# Fitting a nanobody to SpaK

A tyrosine on one helix sits at the heart of our site, beside a loop bearing two phenylalanines and an arginine. The target is SpaK, a surface presentation of antigens protein from Pandoraea.

Target sequence: MNYDVATLVRNTLSMLGCDQQRVSDFDNHSTITLSFFRTPDINILEIDGNIWFHSIFDFRDFDEIKSRSNEIIKIMMTPYEWSLSRSIGLTAGNEQIEQLAVINPEYLNGRTNLCEALQDFYQHLKEIIQPS

Starting nanobody: QVQLVQSGGGLVQAGGSLRLSCAASVRGVYILDVGWYRQAPGKQRELVADINAGGGTNYADSGKGRFTISRDNAKNTVYLQMNRLKPEDTAVYYCHAEMILIGGSHAWGQGTQVTVSS

Folding the sequences together gives this model.
Amino acid sequence: MNYDVATLVRNTLSMLGCDQQRVSDFDNHSTITLSFFRTPDINILEIDGNIWFHSIFDFRDFDEIKSRSNEIIKIMMTPYEWSLSRSIGLTAGNEQIEQLAVINPEYLNGRTNLCEALQDFYQHLKEIIQPS
Amino acid sequence: QVQLVQSGGGLVQAGGSLRLSCAASVRGVYILDVGWYRQAPGKQRELVADINAGGGTNYADSGKGRFTISRDNAKNTVYLQMNRLKPEDTAVYYCHAEMILIGGSHAWGQGTQVTVSS
């Protein structure tokens, strides 16, 4: 069964009570961005039939990141069944850090599953960027 | 579109307790983080406590040990139990939520006055 990923994401966000006008503005194969008050944006992308979650944030003080190595390793090793690789990835770029995950297609069949995956991705992102 | 409705503030004597409530105006909203902030006259708004979707909590030093944040996901409601209140706790208290919505969304409650008399 063919399934338009953009339609799946739009239907899921509509069921979350989003403004109908904002849902109708999603009309092409564009990135959907969730913006937050204290946490970097989460981008939802469709690439070659797969759903990606992707966030980019500025490079933190490298000495603070090094001092938190044990904590960061523990966060990075947390498994997520909804992730195709079972993990949420962290990659360094030029002056930025990227957090990403690819959604296991078996978890795209329900609004609740997508929301739970987004919740996990959000929490993972928040723990990476916050000292504790 | 989504509004947070607060209740539970008021006047209380030092040493007393209050419970603040913050409820989303519509059901079905997927709430990620909720926090309570406060702003005293002439001061910046400061975080008091927050709670994530999994129930993990964080408390500012000013209220640690006296304040308890909790959430009832079935009712889309978050509570702040404030015990052993002091005059310096006098402020307008605001709830804030991060939610899953198109374009990303967060909302502030309307604010509730808490006044602690000595």

Numbering runs sequentially along each chain, without an antibody scheme. Every structure and outcome here is a prediction, untested by experiment.

That tyrosine is Tyr122. At the start, the nanobody's CDR1 lies along its helix, while CDR3 reaches the target's Phe36, Phe37 and Arg38 and a hydrophobic patch around Leu118. Each round mutates the current lead, the best nanobody so far, and is compared with it.

## Round 1

Leu32 to Ile with Ser105 to Pro is predicted to be strongly deleterious. Leu32 rests against the target's Phe36, Gln119 and Tyr122, and Ser105 makes a backbone hydrogen bond with its Ser35. The variant cannot be placed reliably. Proline lacks an amide hydrogen and restricts the backbone, but either mutation could be responsible.

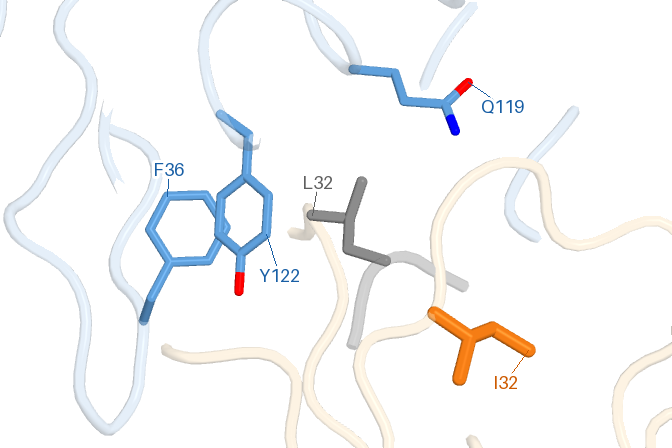
Leu32 to Ile beside Phe36, Gln119 and Tyr122, with the old side chain gray, the new one orange and target residues blue. In every panel, a dashed line is a polar contact in that particular model; the text follows the consensus of the predictions, so the two can differ.

## Round 2

Glu98 to Asp comes out far ahead in the prediction and becomes the current lead. Glutamate hydrogen-bonds to the target backbone at Phe37 and Arg38. Aspartate keeps the Phe37 bond and gains one to Tyr122, while the binder's Asp33 loses its own to that tyrosine. The shorter acid probably fits better between the target's loop and helix.

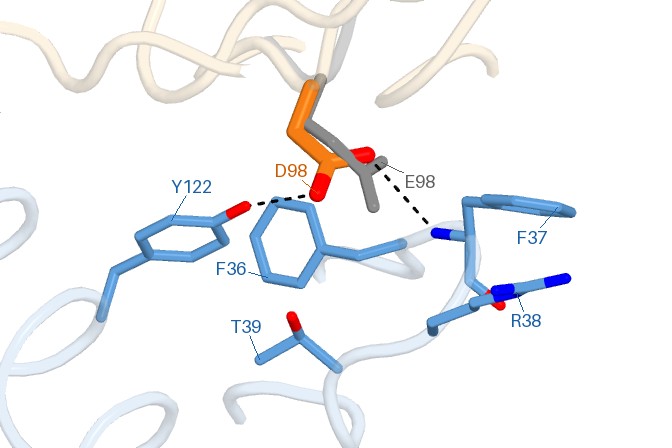
Glu98 to Asp among the target's Phe36, Phe37, Arg38 and Tyr122.

## Round 3

Ala53 to Asn with Asp98 to Ile falls far behind in the prediction. No dependable complex emerges. Isoleucine cannot make aspartate's hydrogen bonds, and asparagine may crowd the target's Gln119, which Ala53 touches.

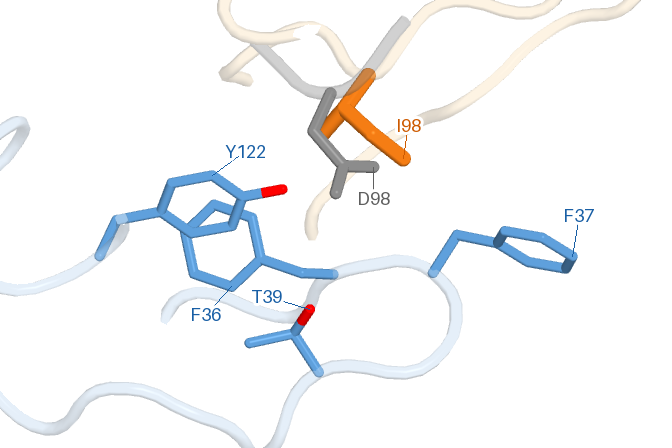
Asp98 to Ile near the target's Phe36, Phe37 and Tyr122.

## Round 4

Leu32 to Ile with Leu101 to His is predicted to be highly deleterious. Ile32 keeps leucine's neighbors, while position 101 leaves the target's Gly17 and only grazes Cys18 and Leu34. The binder's Asp33 even gains a salt bridge to the target's Arg38, so the contacts hardly explain the loss.

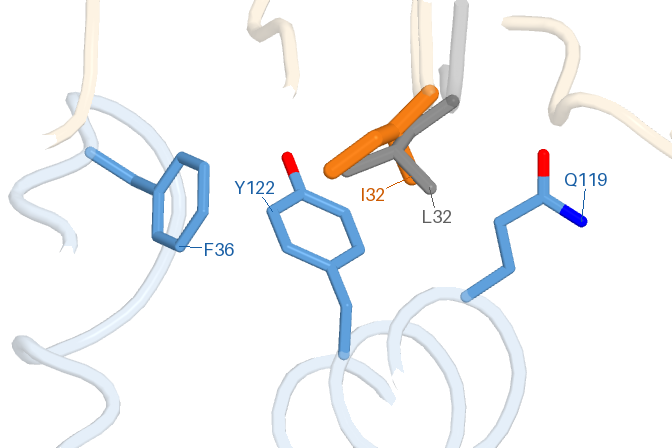
Leu32 to Ile against the target's Phe36, Gln119 and Tyr122.

## Round 5

The prediction puts Ile100 to Asp with Ile102 to Thr far behind. Ile100 covers the target's Leu16, Cys115 and Leu118, and Ile102 meets a surface including Leu13 and Ile32. The variant finds no convincing position, plausibly because polar groups suit these greasy patches poorly.

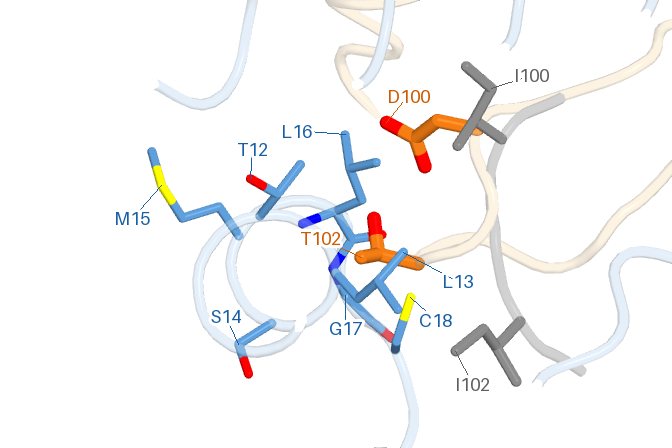
Ile100 to Asp and Ile102 to Thr, overlaid on the earlier pose near the target's Leu13, Leu16 and Cys18.

## Round 6

Asp33 to Gln with Gly104 to Gln is predicted to be beneficial, and both enter the current lead. Position 33 trades a salt bridge with the target's Lys126 for hydrogen bonds to Lys126 and Tyr122. Position 104 makes no lasting contact before or after. This round cannot separate their contributions.

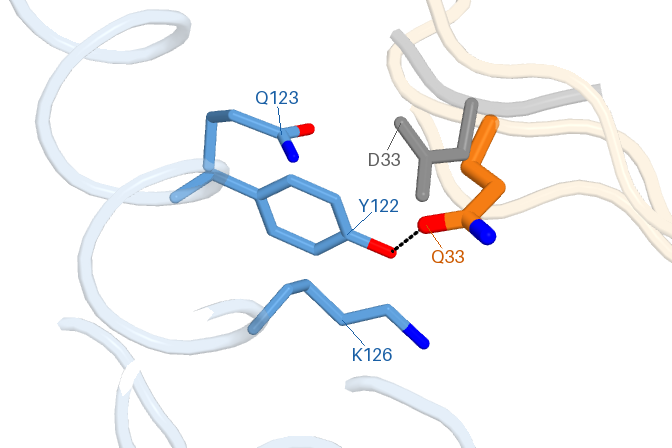
Asp33 to Gln beside the target's Tyr122, Gln123 and Lys126.

## Round 7

Leu101 to Glu is predicted to be neutral and is not kept. Leucine only brushes the target's Leu34, and glutamate is similarly loose near Cys18, Thr33 and Leu34. Neighboring CDR3 residues gain contacts, without a net benefit.

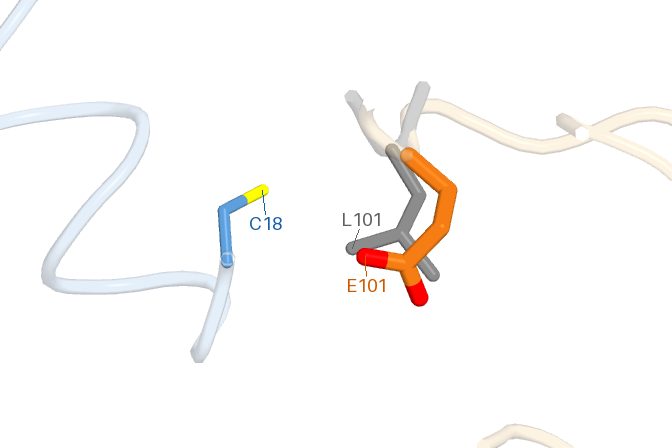
Leu101 to Glu near the target's Cys18.

## Round 8

Leu32 to Ile with Ala53 to Glu comes out far behind in the prediction. Both positions keep their partners, including the target's Gln119, and the binder's Asp50 gains a salt bridge to the target's Lys126. Nothing in these contacts accounts for the drop.

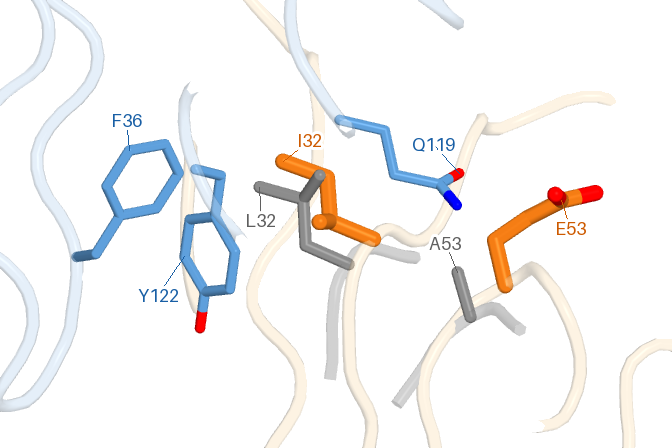
Leu32 to Ile and Ala53 to Glu by the target's Phe36, Gln119 and Tyr122.

## Round 9

Tyr30 to Arg with Ile102 to Pro is predicted to be severely deleterious. Tyr30 lies against the target's Cys115 and hydrogen-bonds to Gln119, while the binder's Ile102 touches the target's Leu13 and Ile32. The variant's placement is uncertain. Losing the ring or constraining CDR3 could each be to blame.

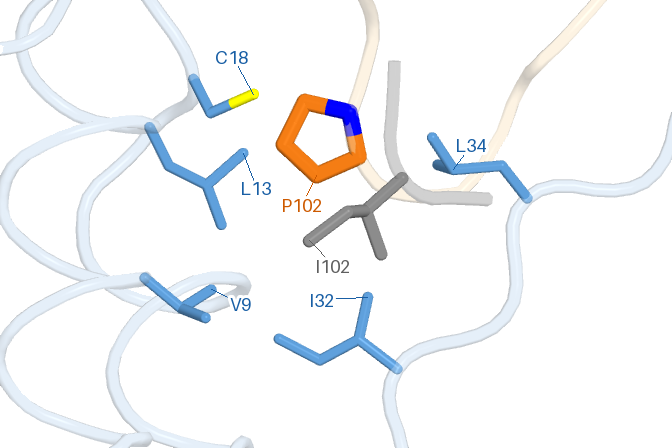
Ile102 to Pro, overlaid on the earlier pose near the target's Leu13, Ile32 and Leu34.

## Round 10

Tyr30 to Met with Asp98 to Met lands far behind in the prediction, without a trustworthy binding mode. Methionine is a poor hydrogen-bond partner, so the links to the target's Gln119, Phe37 backbone and Tyr122 probably all suffer.

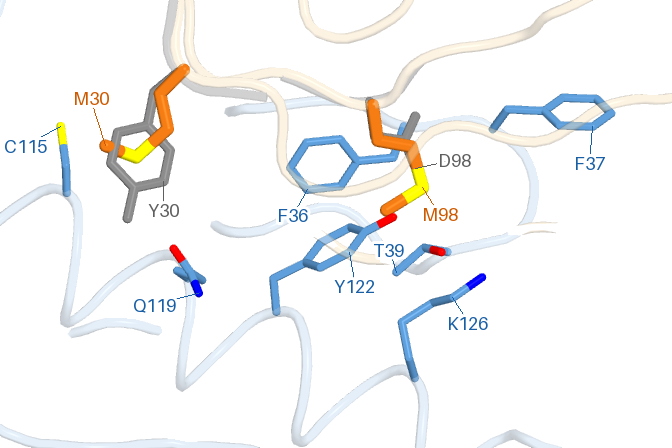
Tyr30 to Met and Asp98 to Met, overlaid on the earlier pose by the target's Phe37, Gln119 and Tyr122.

## Round 11

Gly28 to Leu with Ile100 to Leu is predicted to be deleterious. Leu100 still meets the target's Cys115 and Leu118. However, position 28 loses its backbone hydrogen bond to the target's Arg111, and the binder's Tyr30 no longer nestles against Gln119. CDR1 may need glycine's flexibility, though neither mutation is isolated.

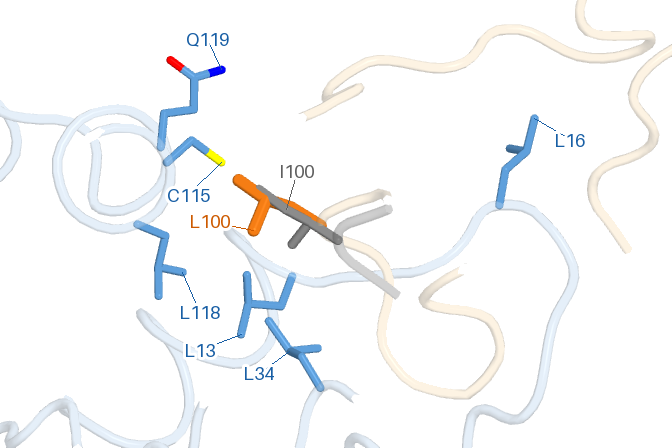
Ile100 to Leu near the target's Leu16, Cys115 and Leu118.

## Round 12

Gln33 to Asp comes out level in the prediction, so the current lead stands. Hydrogen bonds to the target's Tyr122 and Lys126 give way to salt bridges with Arg38 and Lys126. Either residue seems to serve, suggesting that round 6 owes its gain to Gln104, for reasons the contacts do not show.

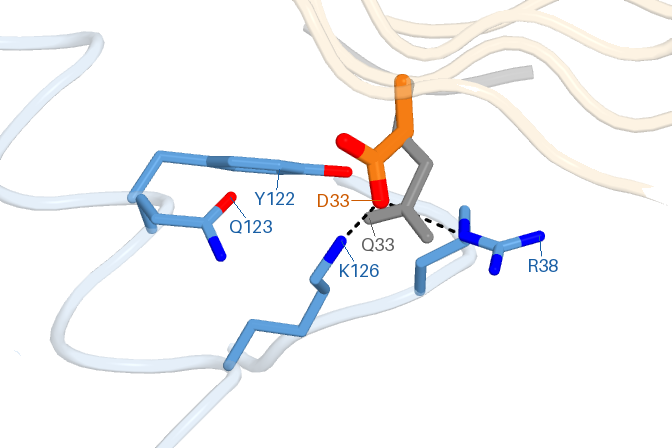
Gln33 to Asp among the target's Arg38, Tyr122 and Lys126.

## Round 13

Leu32 to Phe with Ser105 to Arg is predicted to be strongly deleterious. Leu32 sits by the target's Phe36 and Tyr122, and Ser105 lies along its Leu34, Ser35 and Phe36. Both replacements are larger, and crowding may be why no reliable complex forms.

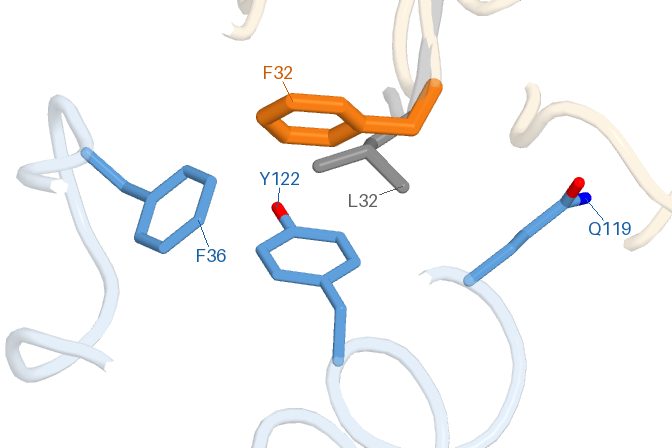
Leu32 to Phe by the target's Phe36, Gln119 and Tyr122.

## Round 14

Asp98 to Phe with Ser105 to Thr trails far behind in the prediction. The variant has no credible placement. Phenylalanine puts a bulky ring where aspartate bonds to the target's Phe37 and Tyr122, although threonine's extra methyl group may also matter.

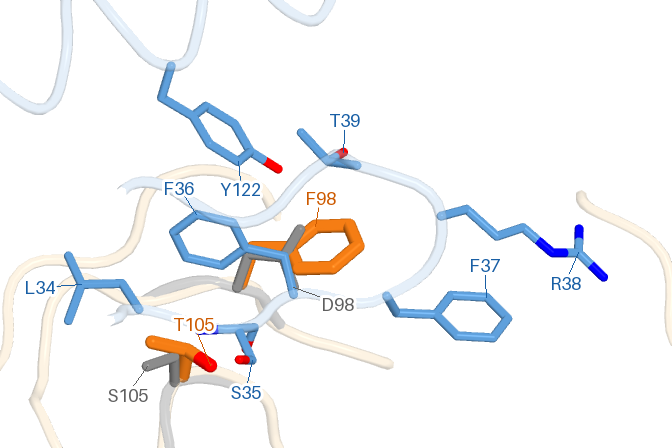
Asp98 to Phe and Ser105 to Thr, overlaid on the earlier pose along the target's Ser35, Phe37 and Tyr122.

## Round 15

Gln33 to Asp with Leu101 to Glu comes out ahead in the prediction and becomes the current lead. Asp33 forms a salt bridge with the target's Lys126. Where leucine was barely engaged, Glu101 now hydrogen-bonds to the target's Ser14 and the backbone of Met15 and Leu16. The binder's Tyr37, Asp50 and Asp98 also gain polar links to the target's Arg38. Each mutation alone was neutral, so the benefit appears to need both.

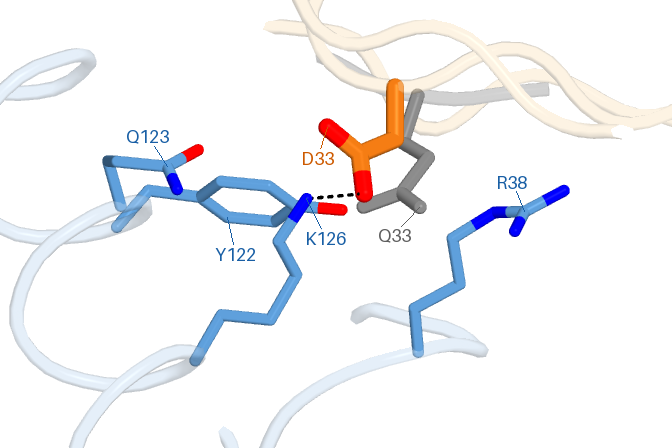
Gln33 to Asp beside the target's Arg38, Tyr122 and Lys126.

## Round 16

Leu32 to Ile with Glu101 to Asp is predicted to be deleterious. Ile32 retains the same neighbors, but Asp101 loses the hydrogen bonds to the target's Ser14, Met15 and Leu16. Aspartate may be too short, though Ile32 has appeared only in losing pairs and could share the blame.

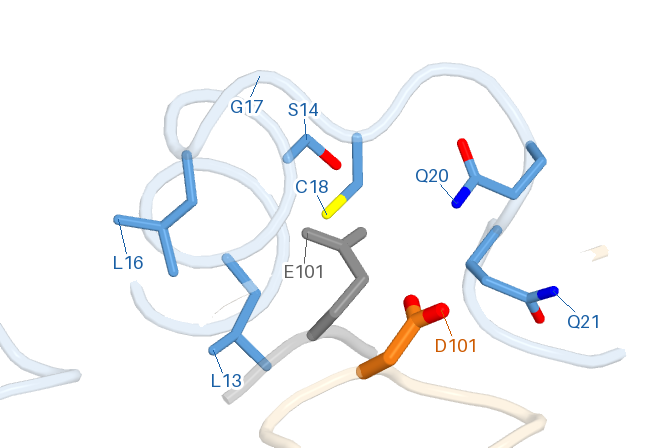
Glu101 to Asp near the target's Ser14, Leu16 and Cys18.

## Round 17

The prediction places Gly103 to Tyr with Gln104 to Trp far behind. Tyr103 gains contact with the target's Arg22, but Trp104 finds no stable partner, where glutamine skimmed Leu16. The binder's Glu101 loses its hold on the target's Met15, so the large rings may reshape CDR3.

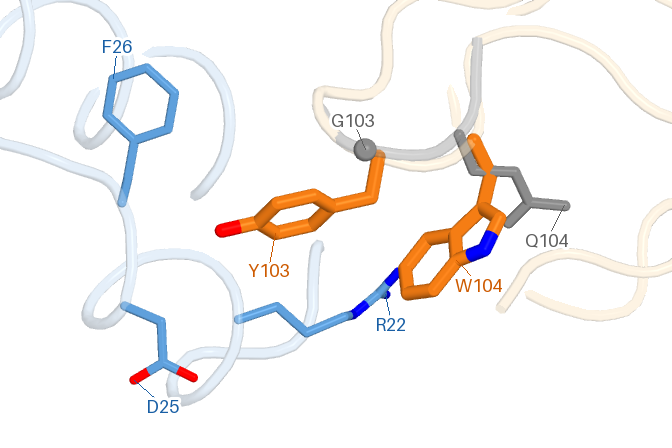
Gly103 to Tyr and Gln104 to Trp near the target's Arg22, Asp25 and Phe26, with the old binder overlaid on the new pose.

## Round 18

Glu101 to Lys with Ser105 to Asp is predicted to be highly deleterious. Asp105 preserves serine's contacts, while Lys101 abandons the target's Ser14, Met15 and Leu16 and scarcely reaches Cys18. Lysine cannot accept hydrogen bonds as glutamate does, though the new charge at 105 may also cost something.

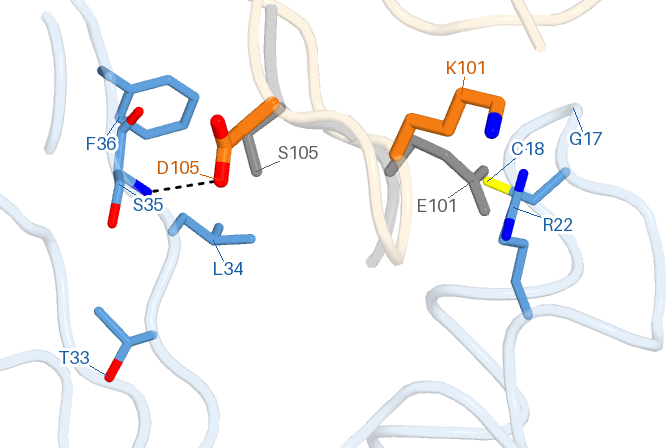
Glu101 to Lys and Ser105 to Asp near the target's Cys18, Leu34 and Ser35.

## What this target wants

The best design is the one from round 15, carrying Glu98 to Asp, Leu101 to Glu and Gly104 to Gln. It comes out far ahead of the start, with a confidently predicted interface.

Final nanobody: QVQLVQSGGGLVQAGGSLRLSCAASVRGVYILDVGWYRQAPGKQRELVADINAGGGTNYADSGKGRFTISRDNAKNTVYLQMNRLKPEDTAVYYCHADMIEIGQSHAWGQGTQVTVSS

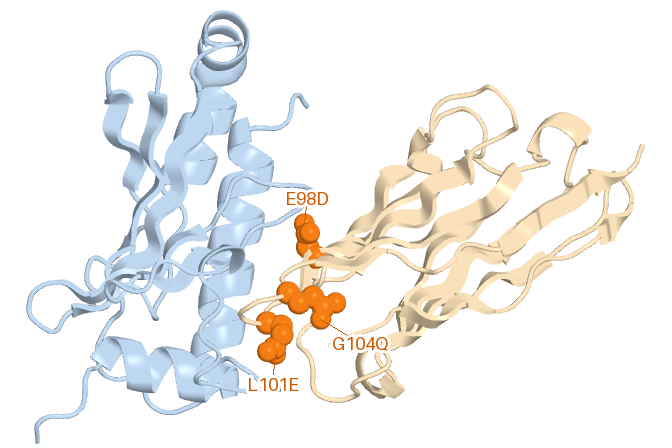
The final complex, with the target pale blue, the binder pale orange and side chains that differ from the start as orange spheres.

Above all, the predictions favor a short acid at binder position 98, linking the target's Tyr122 to its loop backbone. They favor glutamate at 101, reaching the target's Ser14 to Leu16, paired with aspartate at 33 facing Lys126. Gln104 seems to help indirectly.

The binder's Tyr30 and Leu32 hold the helix, Ile100 and Ile102 cover hydrophobic patches, and little Ser105 follows the target's loop. Its Tyr37 and Asp50 engage the target's Arg38, while His96, His106 and Trp108 surround the target's Phe37.

The predictions discourage nonpolar residues at 98, polar ones at 100 and 102, proline at 102 or 105, large rings at 103 and 104, and replacing Gly28, Tyr30 or Leu32. These warnings all come from paired mutations, so each is less certain than the case for Asp98.